# Side chain by side chain: a nanobody against a Natronoarchaeum DUF7344 protein

The target is a DUF7344 domain-containing protein from the archaeon Natronoarchaeum, and the sequence used here may be a single domain of it.

Target sequence: MVGTTTDTAAIAPLAHERRRTVLRRLREYGMPMTLADLADEVVGSENDEPVPELSGEEVTRVAARLHHVDLPKLAEAGFLTYDLQTNVVRLSERGETFDYETIPMAMP

Starting nanobody (VHH): QVQLVESGGGLVQPGGSLRLSCAASGFTFSESAMYWVRQAPGKGPEWLSHMFALNNGKKYTDSVKGRFTISRDNAKNTLYLQMNSLKPDDTAVYYCVARVDGDPIKRYWGQGTQVTVSS

Predicted complex (target, then binder):
Amino acid sequence: MVGTTTDTAAIAPLAHERRRTVLRRLREYGMPMTLADLADEVVGSENDEPVPELSGEEVTRVAARLHHVDLPKLAEAGFLTYDLQTNVVRLSERGETFDYETIPMAMP
Amino acid sequence: QVQLVESGGGLVQPGGSLRLSCAASGFTFSESAMYWVRQAPGKGPEWLSHMFALNNGKKYTDSVKGRFTISRDNAKNTLYLQMNSLKPDDTAVYYCVARVDGDPIKRYWGQGTQVTVSS
Repeated sequence: MVGTTTDTAAIAPLAHERRRTVLRRLREYGMPMTLADLADEVVGSENDEPVPELSGEEVTRVAARLHHVDLPKLAEAGFLTYDLQTNVVRLSERGETFDYETIPMAMP
Repeated sequence: QVQLVESGGGLVQPGGSLRLSCAASGFTFSESAMYWVRQAPGKGPEWLSHMFALNNGKKYTDSVKGRFTISRDNAKNTLYLQMNSLKPDDTAVYYCVARVDGDPIKRYWGQGTQVTVSS
């Protein structure tokens, strides 16, 4: 177990698999990324499709949750910045380096 | 009005190369995500490559990775697909697709260009 010890509330957002996927994709494909492109990446990851079929319904549901829930929580925890005027996401230094693969998965 | 016009398709022998072009107009090309999609006879669409709206990031499906290269020229409002080491299984109609102005749902499609890989 490596990294700066932080209380559980500060790292709890990363117990959610989708949020780990967000950080992983931002690290892999560079910065910055739009909400729409990130939603496509999340759909692709969750469906195990490198370039997913872009159905409007699934992408819309994922984008809405990223916009309203996941990105705000990750930003509050300091892993990324999310600009609500442009819908642009940028990984922070903490988001680039934090070892989140050792955090216990959230229960469904 | 959004327009996407593909060109550069044709008949090529296995192992050959083609370069597809997609001329774009009616939207801010430099700020739009772009894709290549193909549809072979009797099959559903296969999403091949994604050119991100920002940072010029690119992604490929496994079947074309290492053989195909997506690129864009923002000065010419043109998207490209360089296709090398072509195989008969690459035979399809190839479409470019755009996501315009941050709309998470709406996709604009070109008319397609036929690529046929055959002896």

The site spans helices and loops of the target. Its acidic center, Asp37, Asp40 and Glu41, is flanked by Tyr29, Met31, Pro32 and Met33 and by a stretch running from Val51 to Ala63.

Every structure and binding effect described here is a computer prediction, with no measurement behind it. Numbering is sequential along each chain and follows no antibody scheme. Each candidate is built on the current lead, initially the starting nanobody, and compared with it.

## 1. Ala53Asn

In the binder's CDR2, Ala53 hydrogen-bonds through its backbone to target Asp37. With asparagine here, predicted affinity falls. The model finds no reliable placement for this candidate, so a lack of room for the larger side chain is only a guess.

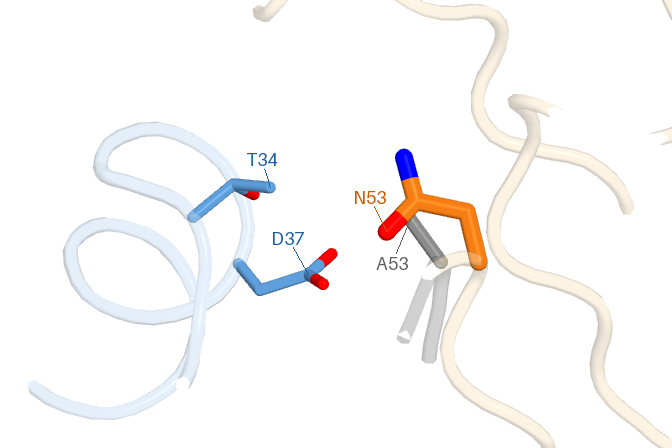
Ala53Asn, with the old side chain in gray, the new one in orange, and target Thr34 and Asp37 in blue. Here and below, any dashes link polar atoms that lie close in one sampled model; the text goes by what most predictions agree on, which may be fewer bonds.

## 2. Phe52Trp

The neighboring Phe52 lies against target Tyr29, Met33, Asp37 and Glu41. Tryptophan is predicted to destabilize the complex severely. No dependable binding geometry emerges, perhaps because the double ring is too bulky for this spot.

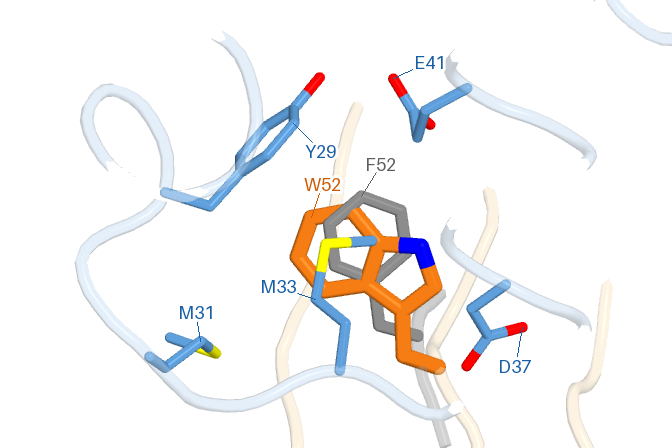
Phe52Trp among target Tyr29, Met31, Met33, Asp37 and Glu41.

## 3. His50Asn

His50, also in CDR2, forms a hydrogen bond with target Asp37. Asparagine leaves predicted affinity about level, and the starting design remains the lead. The shorter residue makes no lasting contact, but the binder shifts and picks up target Val51, Pro52 and Gly56 elsewhere, which may offset the loss.

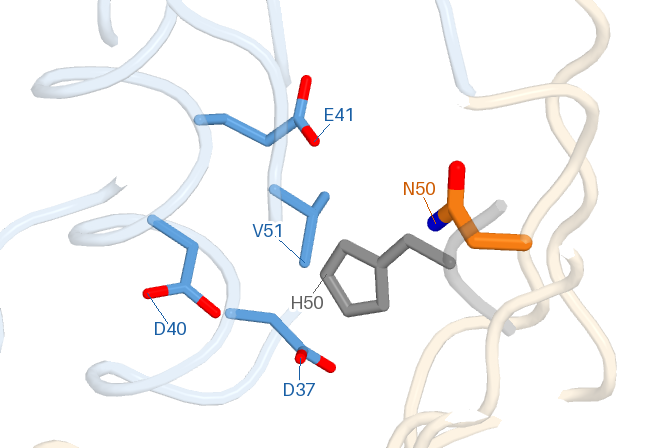
His50Asn with target Asp37, Asp40, Glu41 and Val51.

## 4. Val97Met

Val97, at the base of CDR3, has no consistent contact with the target. Predicted affinity rises with methionine, and this candidate becomes the current lead.

Met97 only grazes target Val51, but the binder settles differently: its Tyr35 meets target Val51, and framework Val37 and Pro45 meet target Pro52. This nonpolar packing may outweigh the contacts lost with target Asp37 and Glu41.

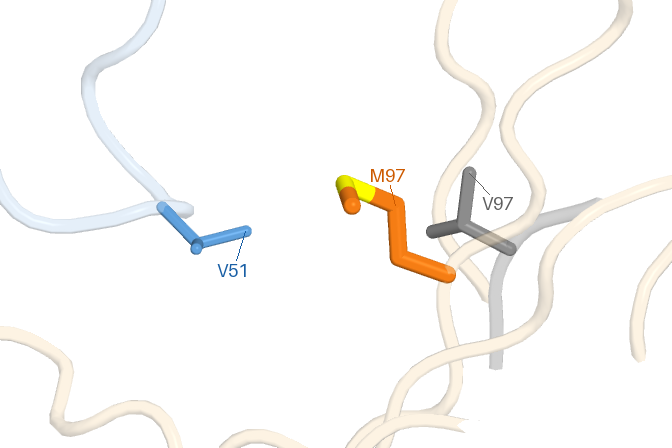
Val97Met beside target Val51.

## 5. Ile105Gln

In the current lead, CDR3 residue Ile105 rests on target Val59 and makes a backbone hydrogen bond to target Thr60. Glutamine is computed to be strongly unfavorable. It touches target Gly56 instead, and both earlier contacts disappear, suggesting that a polar amide is a poor partner for this hydrophobic surface.

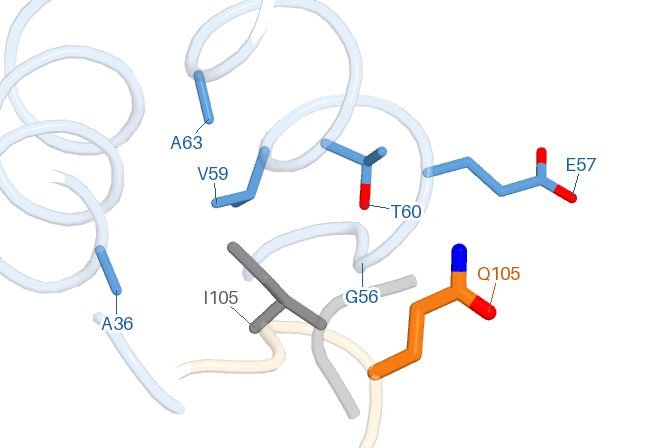
Ile105Gln with target Ala36, Gly56, Val59 and Thr60.

## 6. Phe52Tyr

The binder's Phe52 now contacts target Tyr29, Met33 and Asp37. The tyrosine candidate is about as likely to bind, by the model, and is not kept. Tyr52 hydrogen-bonds to target Glu41 and the backbone of target Asp37, while two framework contacts with target Pro52 vanish. New hydrogen bonds may do little more than repay the cost of stripping water from polar groups.

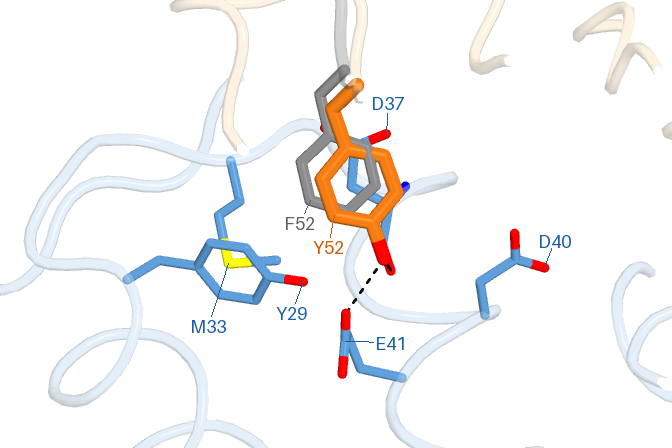
Phe52Tyr with target Tyr29, Met33, Asp37 and Glu41.

## 7. Arg107Tyr

Arg107 in CDR3 forms a salt bridge with target Asp40 and leans on target Leu54. Tyrosine is predicted to stabilize the complex, and it joins Met97 in the current lead.

Tyr107 hydrogen-bonds to target Asp40 and lies against target Gly56, while binder His50, Phe52 and Lys59 gain contacts with target Glu41. The likely advantage is a flat packing surface that still offers the acid a hydrogen bond donor.

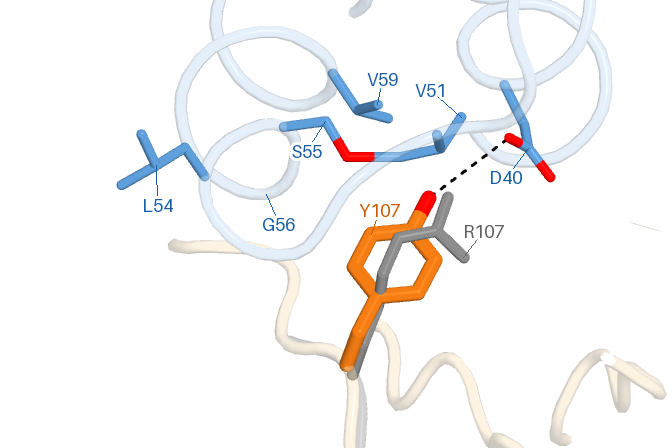
Arg107Tyr with target Asp40, Leu54, Gly56 and Val59.

## 8. Gly57Val

Gly57 in CDR2 just brushes target Tyr29 and Met31. Valine makes the binder more likely to bind, by the model, and is carried forward. Its branched side chain sits against both residues, plausibly covering hydrophobic surface that glycine leaves open. The gain comes even though binder His50 and Lys59 lose their polar links to target Glu41.

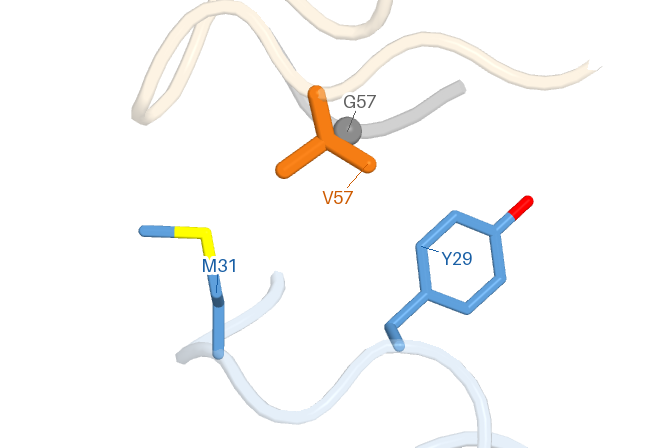
Gly57Val next to target Tyr29 and Met31.

## 9. Tyr107Phe

In the new lead, Tyr107 hydrogen-bonds to target Asp40 and spreads over target Leu54, Ser55, Gly56 and Val59. Without its hydroxyl, predicted affinity falls sharply. Phe107 keeps only the last two contacts, and packing on target Val51 and Pro52 thins elsewhere. The hydroxyl therefore seems to anchor the ring and help position the surrounding interface.

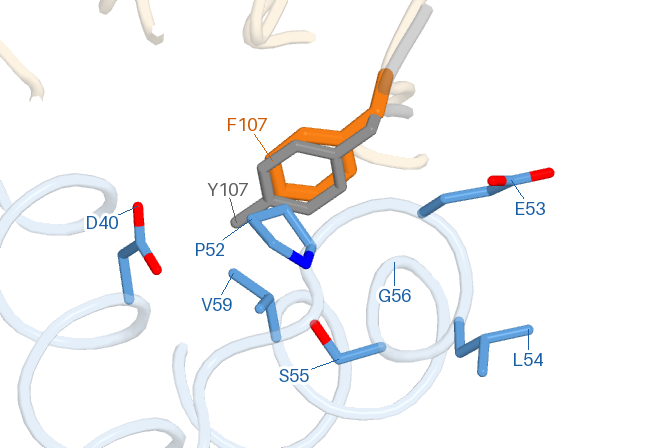
Tyr107Phe with target Asp40, Pro52, Leu54, Gly56 and Val59.

## 10. Tyr107Arg

This substitution returns the original arginine in place of the tyrosine that links target Asp40 to the stretch around target Gly56. It is computed to be unfavorable. Arg107 recovers its salt bridge and touches target Leu54, but misses target Ser55, Gly56 and Val59. Arginine costs less than phenylalanine, which suggests that engaging the acid matters most and ring packing adds to it.

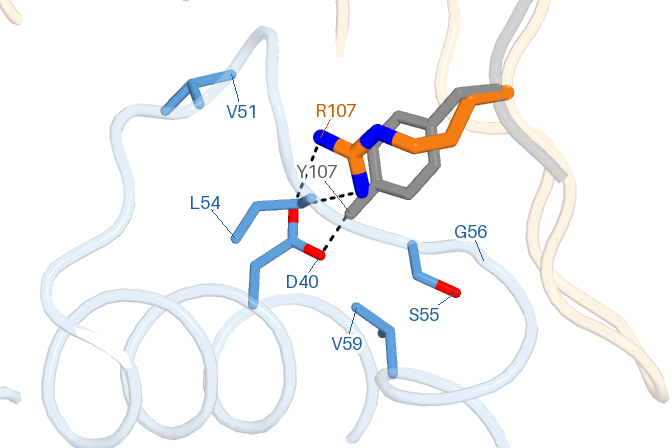
Tyr107Arg with target Asp40, Leu54, Ser55, Gly56 and Val59.

## 11. Asn55Gly

Asn55 in CDR2 touches target Met31 and hydrogen-bonds to the backbone of target Pro32. By the model, the glycine candidate is less likely to bind. Both contacts go with the side chain, which probably explains the result, although a more flexible loop could contribute.

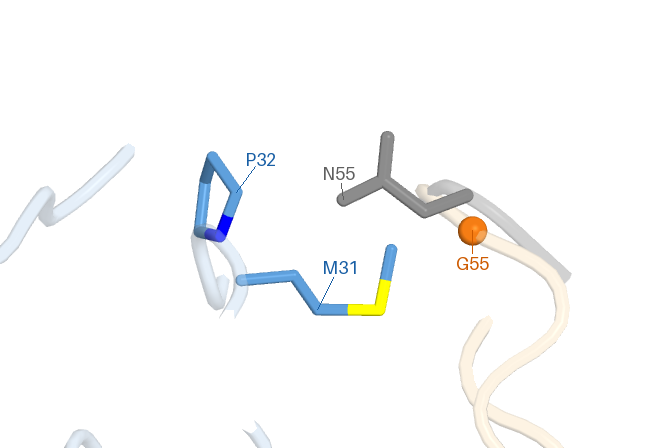
Asn55Gly near target Met31 and Pro32.

## 12. Leu54Val

The binder's own Leu54, in CDR2, nestles among target Pro32, Met33, Thr34 and Val88. Predicted affinity hardly moves with valine, so leucine stays. The smaller residue retains target Met33 and Thr34, implying that the other two contacts add little.

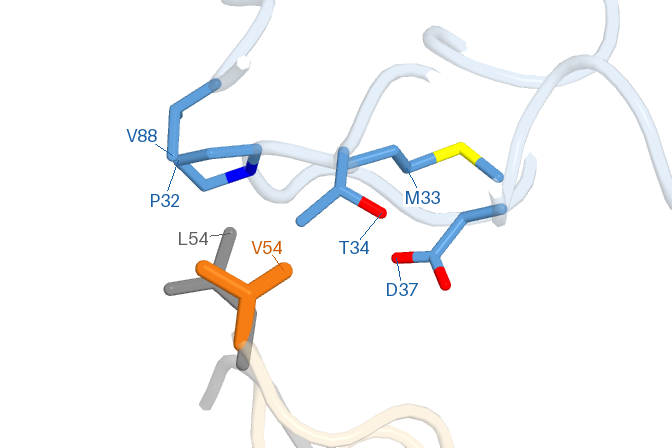
Leu54Val with target Pro32, Met33, Thr34 and Val88.

## 13. Tyr35Phe

Tyr35 in CDR1 hydrogen-bonds to target Asp40 and rests against target Val51. Phenylalanine is computed to be roughly neutral, and the lead is unchanged. The ring keeps its packing and loses the hydrogen bond, which appears dispensable. Compare binder Tyr107: two hydroxyls can share a partner and differ greatly in value.

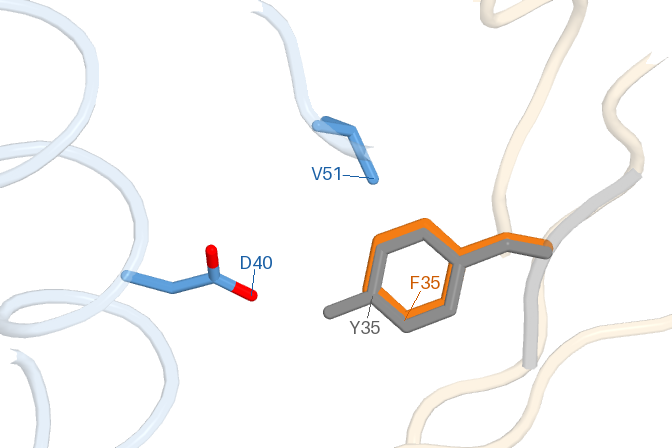
Tyr35Phe with target Asp40 and Val51.

## 14. Ile105Glu

Binder Ile105 now touches target Ala36 as well as Val59, and retains its backbone bond to target Thr60. Glutamate makes binding far less likely, by the model. There is no trustworthy structure to inspect, but a negative charge on a nonpolar patch of an acidic target is a plausible cause.

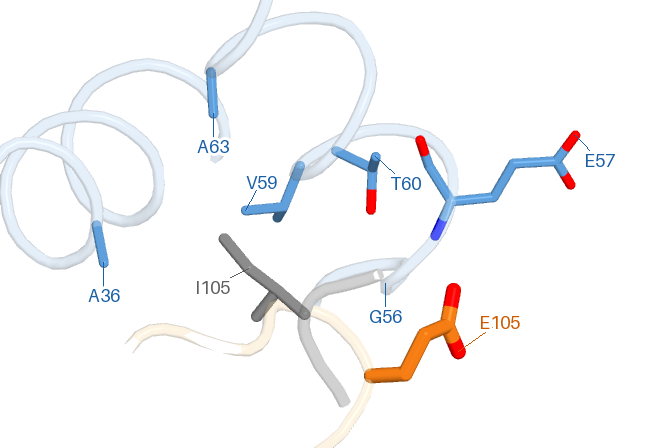
Ile105Glu with target Ala36, Glu57, Val59 and Thr60.

## 15. Ile105Phe

Here an aromatic ring replaces the same isoleucine against target Ala36 and Val59. Predicted affinity falls. Phe105 preserves the old contacts and adds packing on target Thr60 and Ala63, but binder Asn55, Asp101 and Tyr107 each lose an interaction. Hydrophobic character seems better tolerated than polarity here, though the extra bulk may disturb the fit elsewhere.

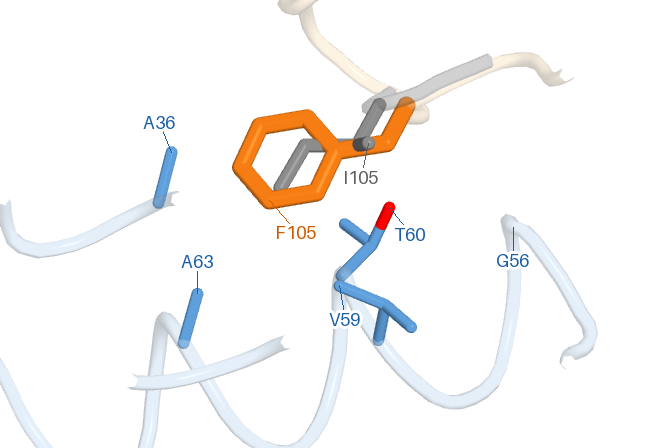
Ile105Phe with target Ala36, Val59, Thr60 and Ala63.

## 16. Met97Val

Binder Met97, which now sits against target Val51, reverts to valine. The predicted stability of the complex is about the same, and methionine is retained. Val97 makes no persistent contact, and framework Val37, Pro45 and Trp109 let go of target Pro52. The contacts do not explain why this costs so little; the substitutions adopted since may have made methionine less important.

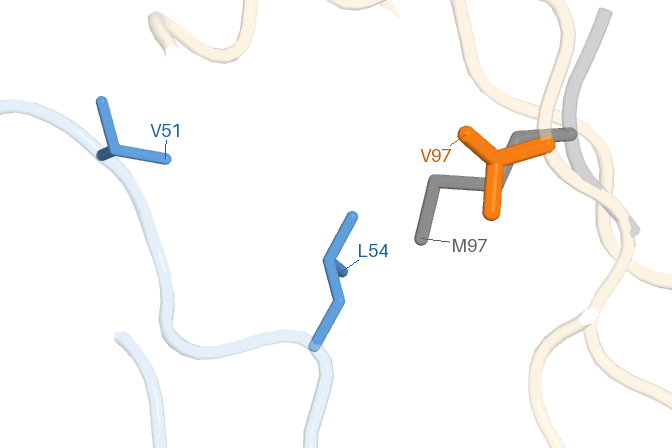
Met97Val with target Val51 and Leu54.

## 17. Arg99Lys

Arg99 in CDR3 forms salt bridges with target Asp37 and Asp40 and touches target Ala36. Lysine is predicted to destabilize the complex greatly, and the model cannot place the binder with confidence. Charge alone appears insufficient, probably because arginine's broad guanidinium group spans two carboxylates better than a single amine can.

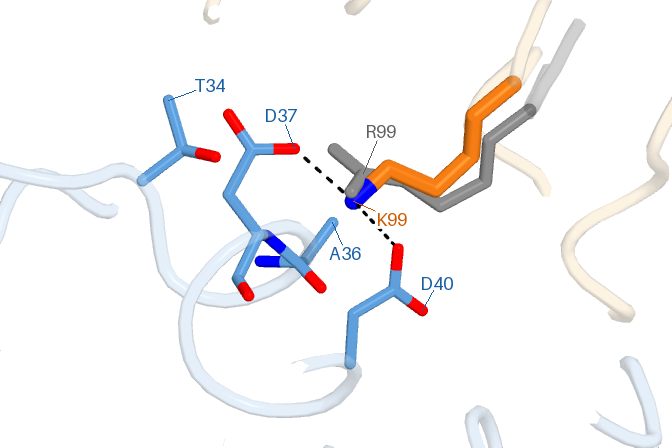
Arg99Lys with target Thr34, Ala36, Asp37 and Asp40.

## 18. His50Tyr

In the current lead, His50 hydrogen-bonds to target Tyr29. With tyrosine, predicted affinity falls steeply. Tyr50 bonds to both target Tyr29 and Glu41, yet binder Met97, Ile105 and Tyr107 each lose a packing contact. Since the smaller asparagine is tolerated in the starting design, the larger ring may be nudging CDR3 out of position.

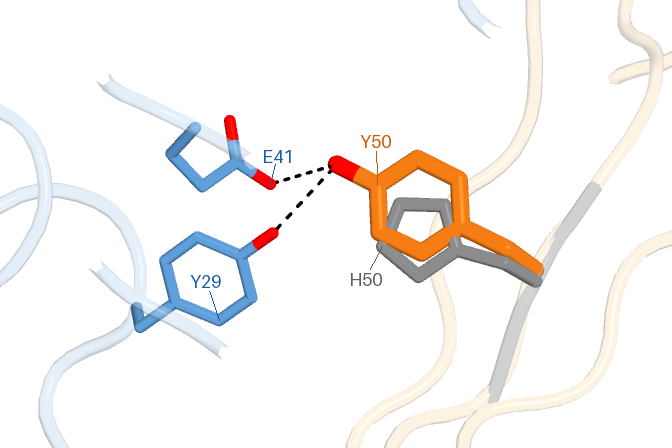
His50Tyr with target Tyr29 and Glu41.

## 19. Pro104Asn

Pro104 in CDR3 lies against target Thr60. Asparagine is computed to make little difference and is not adopted. It only skims that threonine, so the contact is probably a minor one.

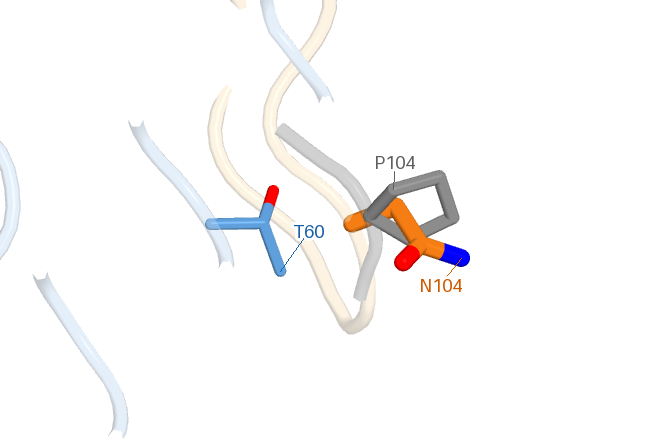
Pro104Asn beside target Thr60.

## The resulting design

The best design carries Gly57Val/Val97Met/Arg107Tyr. Its predicted affinity is far above that of the starting nanobody, and its interface is modelled with confidence.

Final sequence: QVQLVESGGGLVQPGGSLRLSCAASGFTFSESAMYWVRQAPGKGPEWLSHMFALNNVKKYTDSVKGRFTISRDNAKNTLYLQMNSLKPDDTAVYYCMARVDGDPIKYYWGQGTQVTVSS

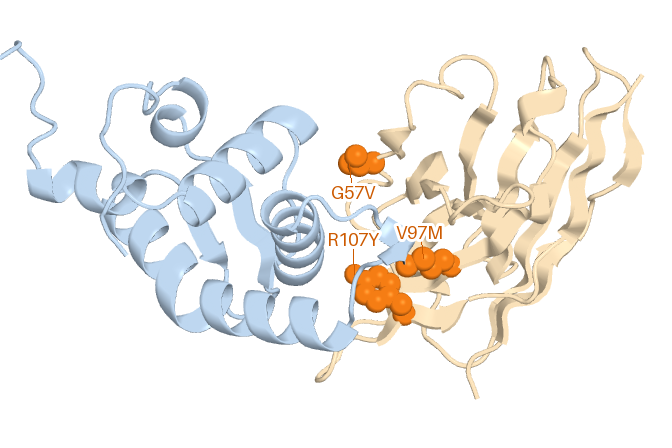
The whole final complex, with the target in pale blue, the binder in pale orange and the side chains that differ from the start as orange spheres.

## What this target wants from a binder

At the acidic center, the predictions favor two particular CDR3 residues: Arg99 to bridge target Asp37 and Asp40, and Tyr107 to hydrogen-bond to target Asp40 while covering the surface around target Gly56.

On the flanks, they favor nonpolar side chains of the right size: Ile105 against target Ala36 and Val59, Val57 against target Tyr29 and Met31, and a single aromatic ring at binder position 52. Binder Asn55 is worth keeping for its contacts with target Met31 and Pro32. Binder Met97 helps in an early lead but matters little later, and binder positions 35, 54 and 104 each accept the one alternative tried.

The predictions argue against glutamine or glutamate at binder position 105, lysine at 99, loss of the hydroxyl at 107, and the bulkier Tyr50, Trp52, Asn53 and Phe105. Extra contacts at one position do not ensure higher predicted affinity, so judge each substitution by what happens across the whole interface.